A helical minibinder for a bacterial HxlR-type protein

The target, a bacterial protein with an HxlR-type helix-turn-helix domain, had this sequence: MPGRPVRGSDTGRPLMAALDLFGRRWVLRIVWELRDGPVGFRALQQRCDNMSSSVLRQRLTELLEARIVTQQPDTTYTLSELGHEAHQALRPLADWSEKWSQP

The starting binder had this sequence: GKAEAIAEARRRWEEQKAAARRRAEEIAAEGGPAALASLVELFLPMVLRREAFYRYLEKGLGVNTDDEDDEDEEFFSFMRSLISRLL

The two are predicted to dock like this:
């Protein structure tokens, strides 16, 4: 039963939900591209290498539902406080992986 | 040429997934108090490596990867299944 926590482990459900969300293609990239403040849909799409609009919309919906991203009244997207915390928590891993990919 | 670079990049990505799969199986089989953390520490870098791989194909080699959104789902689902068993 892929992705489902083992019965009797309350700590497993939040961890598995996080791994499922942040394991989706584009999710970490979108979080990264929103790190410096609000970005509109088209601009975000361009920053994400012109990814498919349908995929971007799906990922943003997931990130909004997870409260990682918020949409402002002017329709731009930005990281929530929780989203900024997630970005900060993943930064050391991103730095390490860059060193690992080099000789 | 460009076609060879694309093939090499794809081969390297498949090799990275295969190596990570083997390492994940070893961690799960050995078990112990550090197994969960070790699997998570293996999983997250692979997510970042996937992003680097597709960026290289797109920006470095001009490949359109829009239709590869779920190409690696079997691998990541496998990794998540191992982690789930330890919870």
């Amino acid at each position: 039963m892929p992705g489902r926590p083992v019965r009797g482990s309350d700590t497993g459900r939040p961890l598995m939900a996080a791994l499922d969300l942040f394991g989706r293609r584009w999710v970490l990239r979108i979080v990264w591209e929103l790190r410096d403040g609000p970005v509109g849909f088209r601009a975000l799409q361009q920053r994400c290498d012109n990814m498919s609009s349908s995929v971007l919309r799906q990922r943003l919906t997931e990130l909004l539902e997870a409260r990682i991203v918020t949409q402002q009244p002017d329709t731009t997207y930005t990281l929530s406080e929780l989203g900024h915390e997630a970005h900060q928590a993943l930064r050391p891993l991103a730095d390490w992986s860059e060193k690992w990919s080099q000789p | 040429g460009k076609a060879e670079a694309i093939a090499e990049a794809r081969r390297r990505w498949e090799e990275q997934k295969a190596a990570a799969r083997r390492r994940a199986e070893e961690i799960a089989a050995e078990g112990g108090p550090a197994a969960l953390a070790s699997l998570v520490e293996l999983f997250l870098p692979m997510v970042l490596r996937r992003e680097a791989f597709y960026r290289y194909l797109e920006k470095g080699l001009g490949v359109n990867t829009d239709d590869e959104d779920d190409e690696d789902e079997e691998f990541f689902s496998f990794m998540r299944s191992l982690i789930s068993r330890l919870l």

The site combined a largely nonpolar helical surface, including target L15, M16, L19, G23, L28 and L93, with a polar region around target R25, R29 and D49. The binder met it with its second and third helices and adjoining loops. All structures and binding effects here were computed, not measured. Each variant was made from the incumbent, the best design so far, and compared with it.

The first substitution, E51K, replaced a glutamate in the binder's second helix that hydrogen-bonded to the backbone of target W26. It was predicted to destabilize the complex severely, and no reliable binding arrangement emerged. Lysine probably failed because it cannot accept a hydrogen bond and brings positive charge near target R25 and R29.

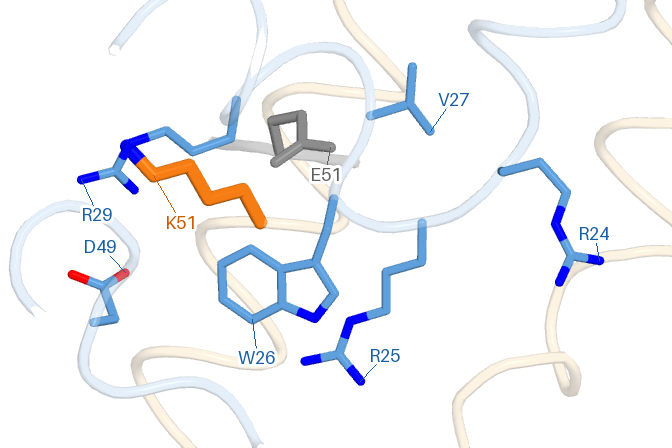
E51K is shown near target R25, W26 and R29, with the old side chain gray, the new one orange and target residues blue. Here and below, any dashes link polar atoms that lie close in one sampled model; the text counts only contacts that most of the models share.

In the third helix, S84A altered a serine resting against target M16. Predicted binding was essentially unchanged, and the incumbent stayed. Alanine kept the contact, suggesting that the hydroxyl mattered little.

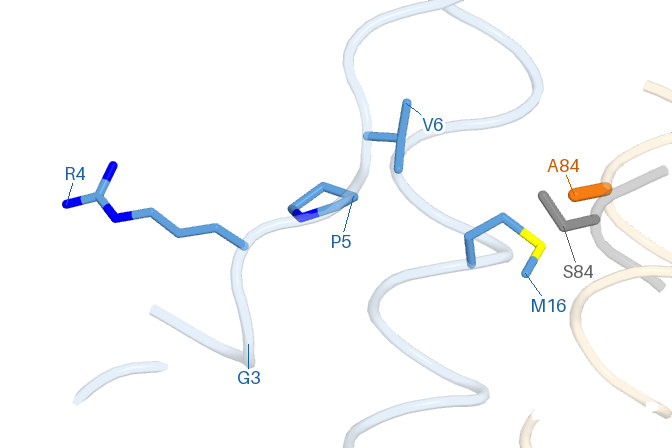
S84A is shown with target M16 and residues G3 to V6.

F43L removed a second-helix ring that lay against target L19 and G23. By the model, this variant was far less likely to bind, and it could not be placed with confidence. Glycine leaves room on a helix surface, which a broad ring may fill better than a smaller aliphatic group.

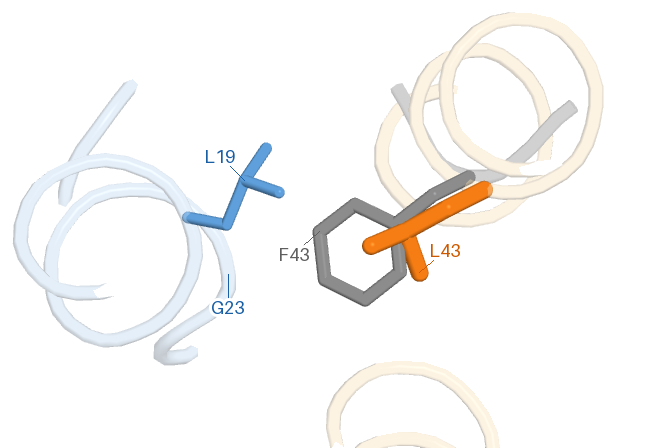
F43L is shown with target L19 and G23.

R85Q changed a third-helix arginine with no persistent target contact. It was expected neither to help nor to hurt, and was set aside. Glutamine likewise stayed clear of the target.

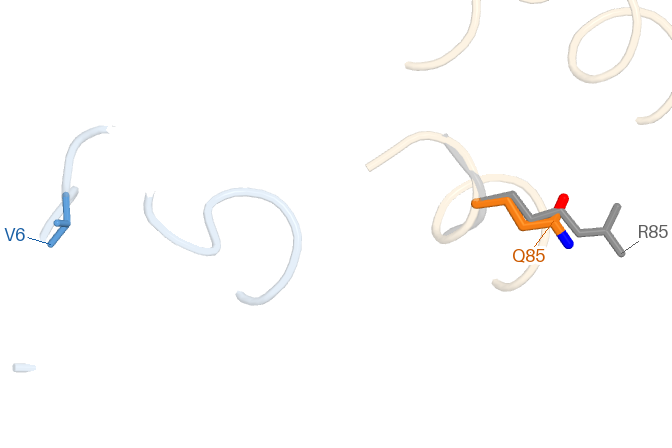
R85Q is shown with target V6.

E41R reversed the charge of a second-helix residue that also lacked a steady partner on the target. The substitution was predicted to boost binding, and this variant became the incumbent. Arginine formed no lasting contact, while binder L48 gained target S97 and binder P45 lost target L93. These shifts did not clearly explain the gain.

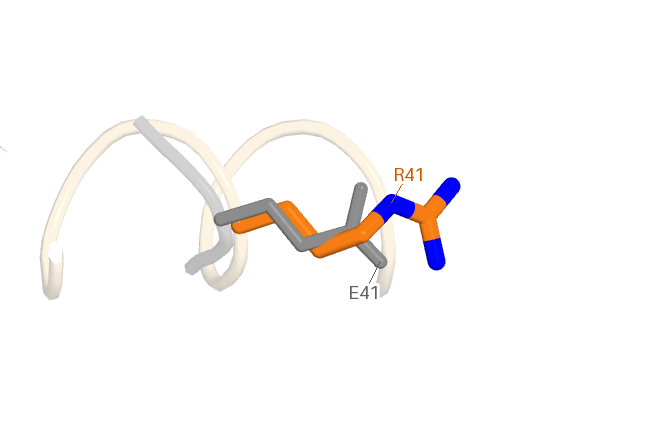
E41R is shown, with no target residue near enough to draw.

K59R exchanged a second-helix lysine that leaned on target D49 and formed a salt bridge with it. The model rated binding about equally likely, so lysine stayed. Arginine preserved the bridge, and either cation apparently served.

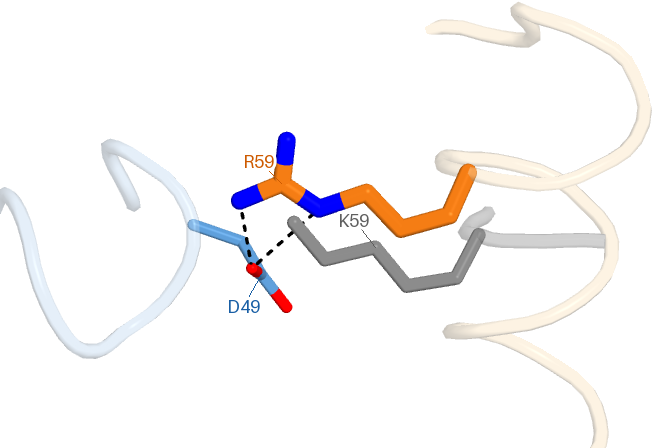
K59R is shown with target D49.

R80Y replaced a third-helix arginine that lay along target M16, L19 and D20, pairing with the charge of D20. The variant was expected to be a much weaker binder, with no dependable docked structure. Arginine's flexible stem and charged tip probably suited this boundary between nonpolar and acidic surface better than a rigid, neutral ring.

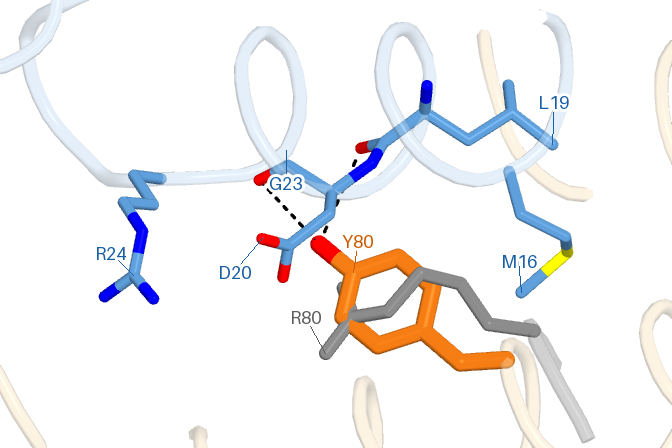
R80Y is shown with target M16, L19 and D20.

R55D reversed a positive charge on the second helix that sat close to target R29. It was predicted to diminish binding. Aspartate lay near target D49, apparently trading one repulsion for another. Binder K59 now approached target R29, and binder L48 and R49 lost contacts.

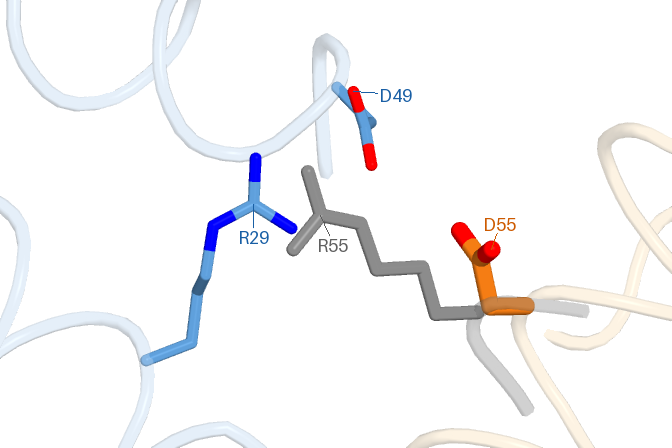
R55D is shown with target R29 and D49.

The next variant combined E51D with T65I. Binder E51 had hydrogen-bonded to the target W26 backbone, and the loop residue T65 to target R25. Together the substitutions were predicted to stabilize the complex, and both were carried forward. Each new residue only grazed the target, but binder D67 gained a salt bridge to target R25, contact with W26 and a hydrogen bond to the S52 backbone. This rearrangement may have supplied the benefit, though neither substitution could be credited alone.

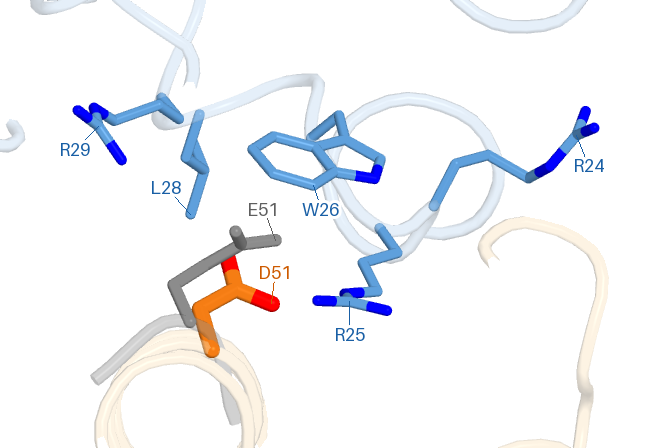
E51D is shown with target R25, W26, L28 and R29.

P45L replaced a second-helix proline that touched target L93 and W96. The change was expected to help and joined the incumbent. Leucine met target W96 and S97, and binder D67 gained a hydrogen bond to target W26. Proline lacks the amide hydrogen that helices use, so its removal may have mattered more than leucine's contacts.

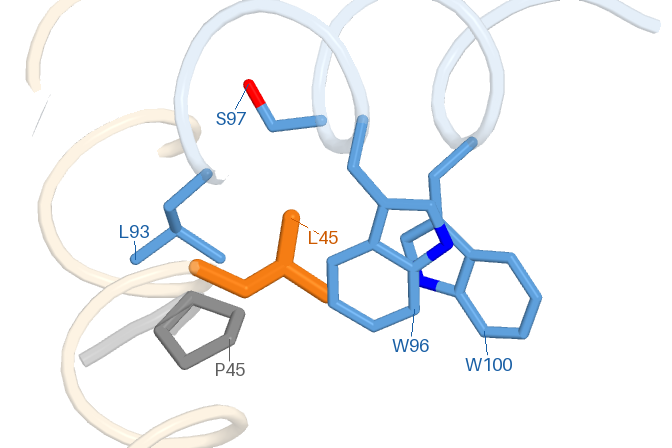
P45L is shown with target L93, W96 and S97.

R80I returned to the binder arginine, which now touched target M16 and L19. A weaker binder was expected, and arginine was retained. Isoleucine contacted target M16 and D20, while binder V40 lost target L15. Like tyrosine, it offered no positive charge near D20, a plausible shared drawback, although the incumbent's salt bridge there was not always present.

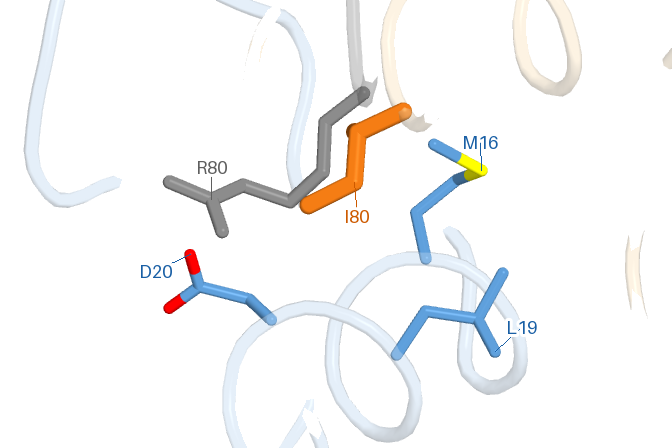
R80I is shown with target M16, L19 and D20.

R49N shortened a second-helix side chain lying against target W100. Predicted stability hardly moved, and the incumbent stood. Asparagine only brushed target S97 and W100, so close contact there seemed dispensable.

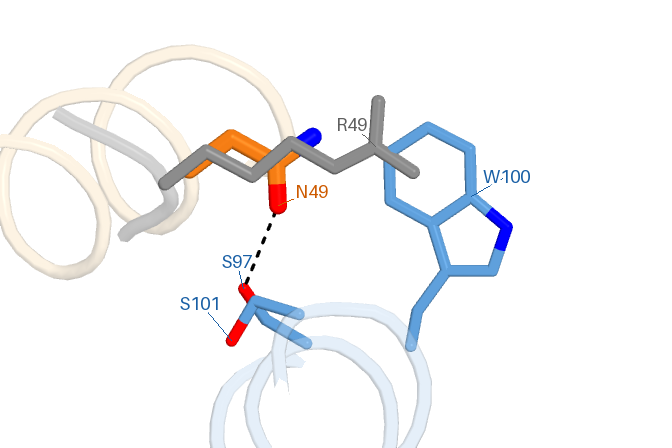
R49N is shown with target S97 and W100.

D66Y put a ring at a loop position with no stable target contact. The model found no clear difference in binding, and the change was dropped. The backbone at this position hydrogen-bonded to target R25, which requires no tyrosine, while binder E58 lost its salt bridge to that arginine.

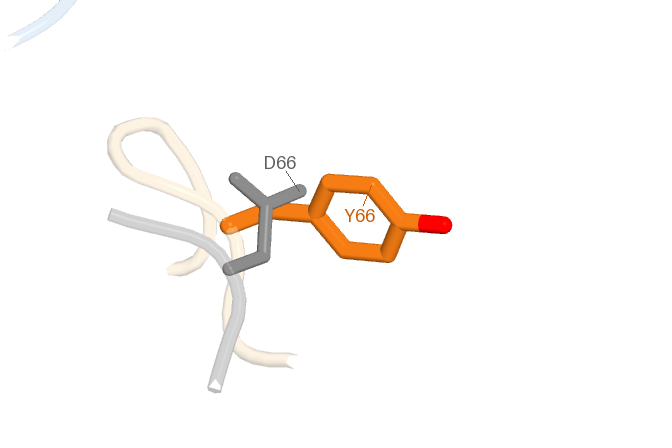
D66Y is shown, with no target residue within drawing range.

R50W replaced a second-helix arginine that hydrogen-bonded to the target G23 backbone and lay alongside target R25. It was predicted to diminish binding sharply. Tryptophan touched target R24 and R25 but lacked the hydrogen bond. Binder V47 lost target G23, and binder E58 and D67 each lost a polar link, so the bulky ring probably disturbed its neighbors too.

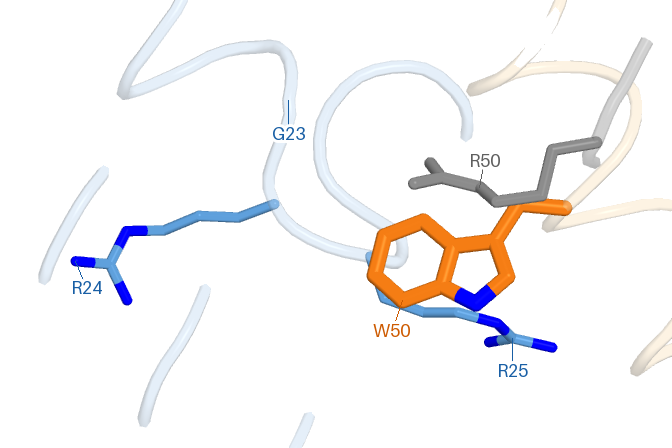
R50W is shown with target G23, R24 and R25.

L44I moved the branch point of a second-helix side chain resting on target L93. By the model, the variant was more likely to bind, and it became the incumbent. Isoleucine touched the same residue. A closer fit was possible, but the contacts offered no explanation.

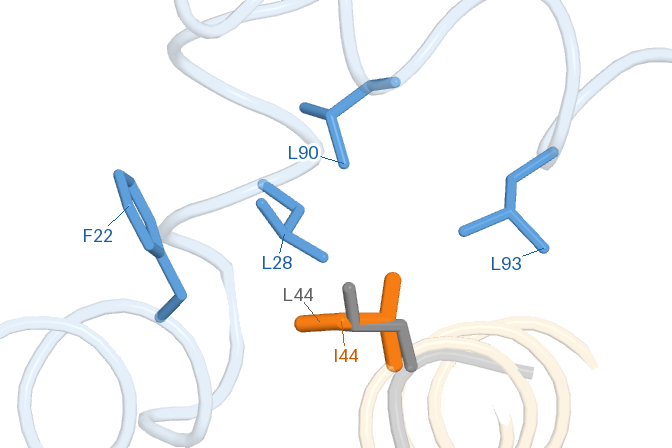
L44I is shown with target F22, L28, L90 and L93.

F43V revisited the binder ring covering target L19 and G23. The substitution was expected to hurt and was not kept. Valine scarcely reached target L19, and binder V47 lost target L28. As with leucine, too little surface probably remained, although size alone did not explain why valine's predicted penalty was milder.

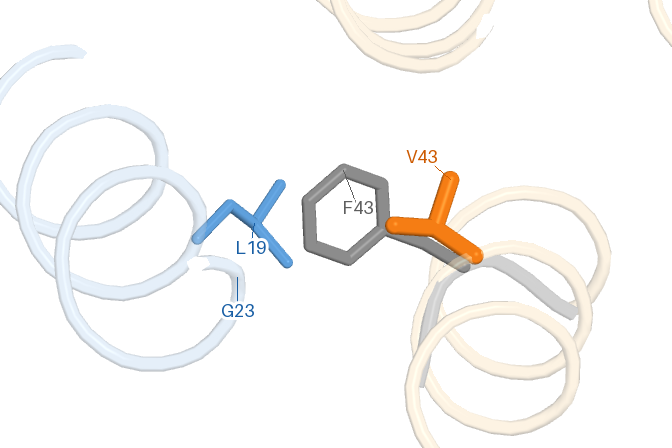
F43V is shown with target L19 and G23.

V40L enlarged a second-helix residue touching target L15. Binding was predicted to remain much the same, so valine stayed. Leucine also reached target L19, an extra contact with no evident return.

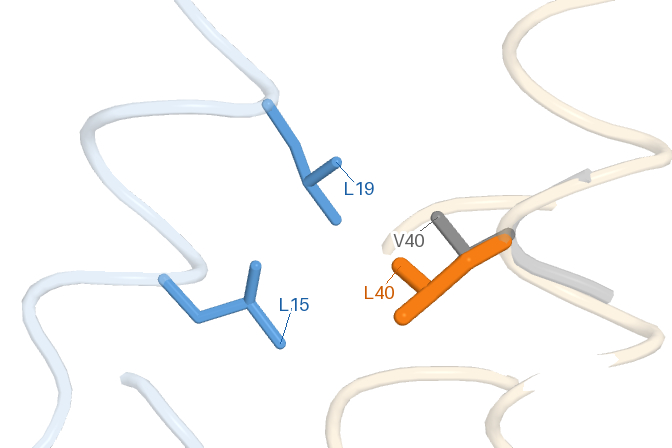
V40L is shown with target L15 and L19.

L45Q made a polar residue of the binder leucine, which by then contacted only target W96. It was predicted to stabilize the complex and was adopted. Glutamine held no steady target contact. Both replacements for proline favor helices, and glutamine may better suit a partly exposed position, though the contacts did not account for its advantage.

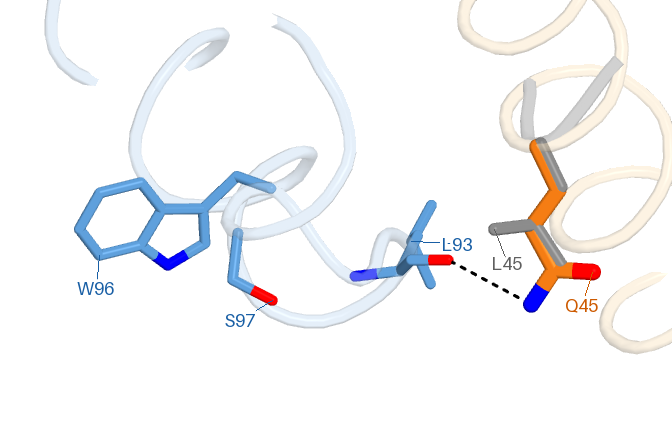
L45Q is shown with target L93, W96 and S97.

D51P and R55I were tried together in the second helix. Binder D51 now touched target R25 and W26 and hydrogen-bonded to the W26 backbone. Binder R55 lay against target W26 and formed a salt bridge with D49, despite the nearby R29. The pair was predicted to destabilize the complex greatly, leaving no trustworthy model of it. Neither new side chain could supply those polar bonds, and proline may have strained the helix, but their separate effects remained unknown.

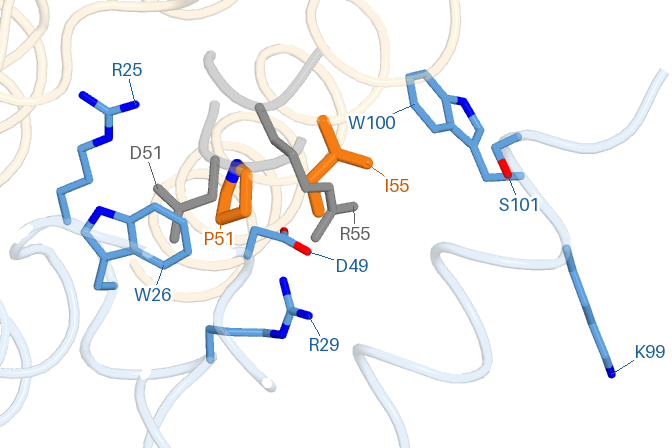
D51P and R55I are shown with target R25, W26, R29 and D49.

The best design was therefore the L45Q variant, which differed from the start by E41R, L44I, P45Q, E51D and T65I. It was expected to be a much stronger binder than the starting design, and its interface was modelled with confidence.

Its sequence was: GKAEAIAEARRRWEEQKAAARRRAEEIAAEGGPAALASLVRLFIQMVLRRDAFYRYLEKGLGVNIDDEDDEDEEFFSFMRSLISRLL

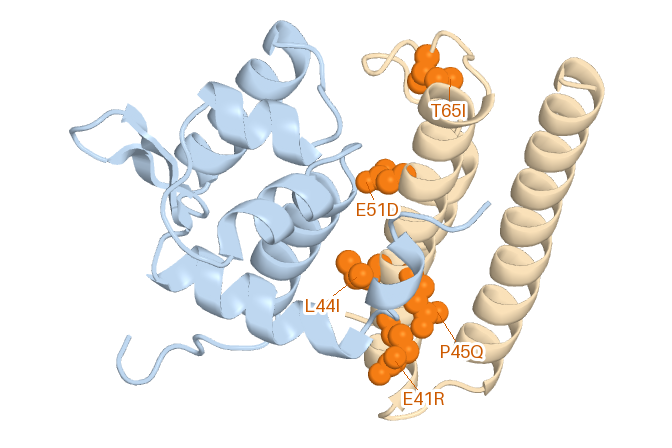
The final complex is shown with the target pale blue, the binder pale orange and the changed side chains as orange spheres.

For this target, the predictions favored a nonpolar binder face bordered by well-placed polar groups. That face needed the ring of F43 over target L19 and G23, and preferred isoleucine at 44, beside target L90 and L93. Binder V47 and L48 covered target L28, and L87 met target L15 and M16, though these three were never varied. Position 45 did best with glutamine, without needing to touch the target.

On the polar side, the predictions favored binder R50 at the target G23 backbone, an acid at 51 by the target W26 backbone, and cations at 55 and 59 near target D49. The binder loop, with I65, presented D67 to target R25 and W26, and arginine was preferred at 80, beside target M16. Positions 40, 49, 66, 84 and 85 tolerated the substitutions tried. The predictions argued against smaller aliphatic groups at 43, proline at 45, tryptophan at 50, lysine at 51, aspartate at 55, tyrosine or isoleucine at 80, and the pairing of proline at 51 with isoleucine at 55.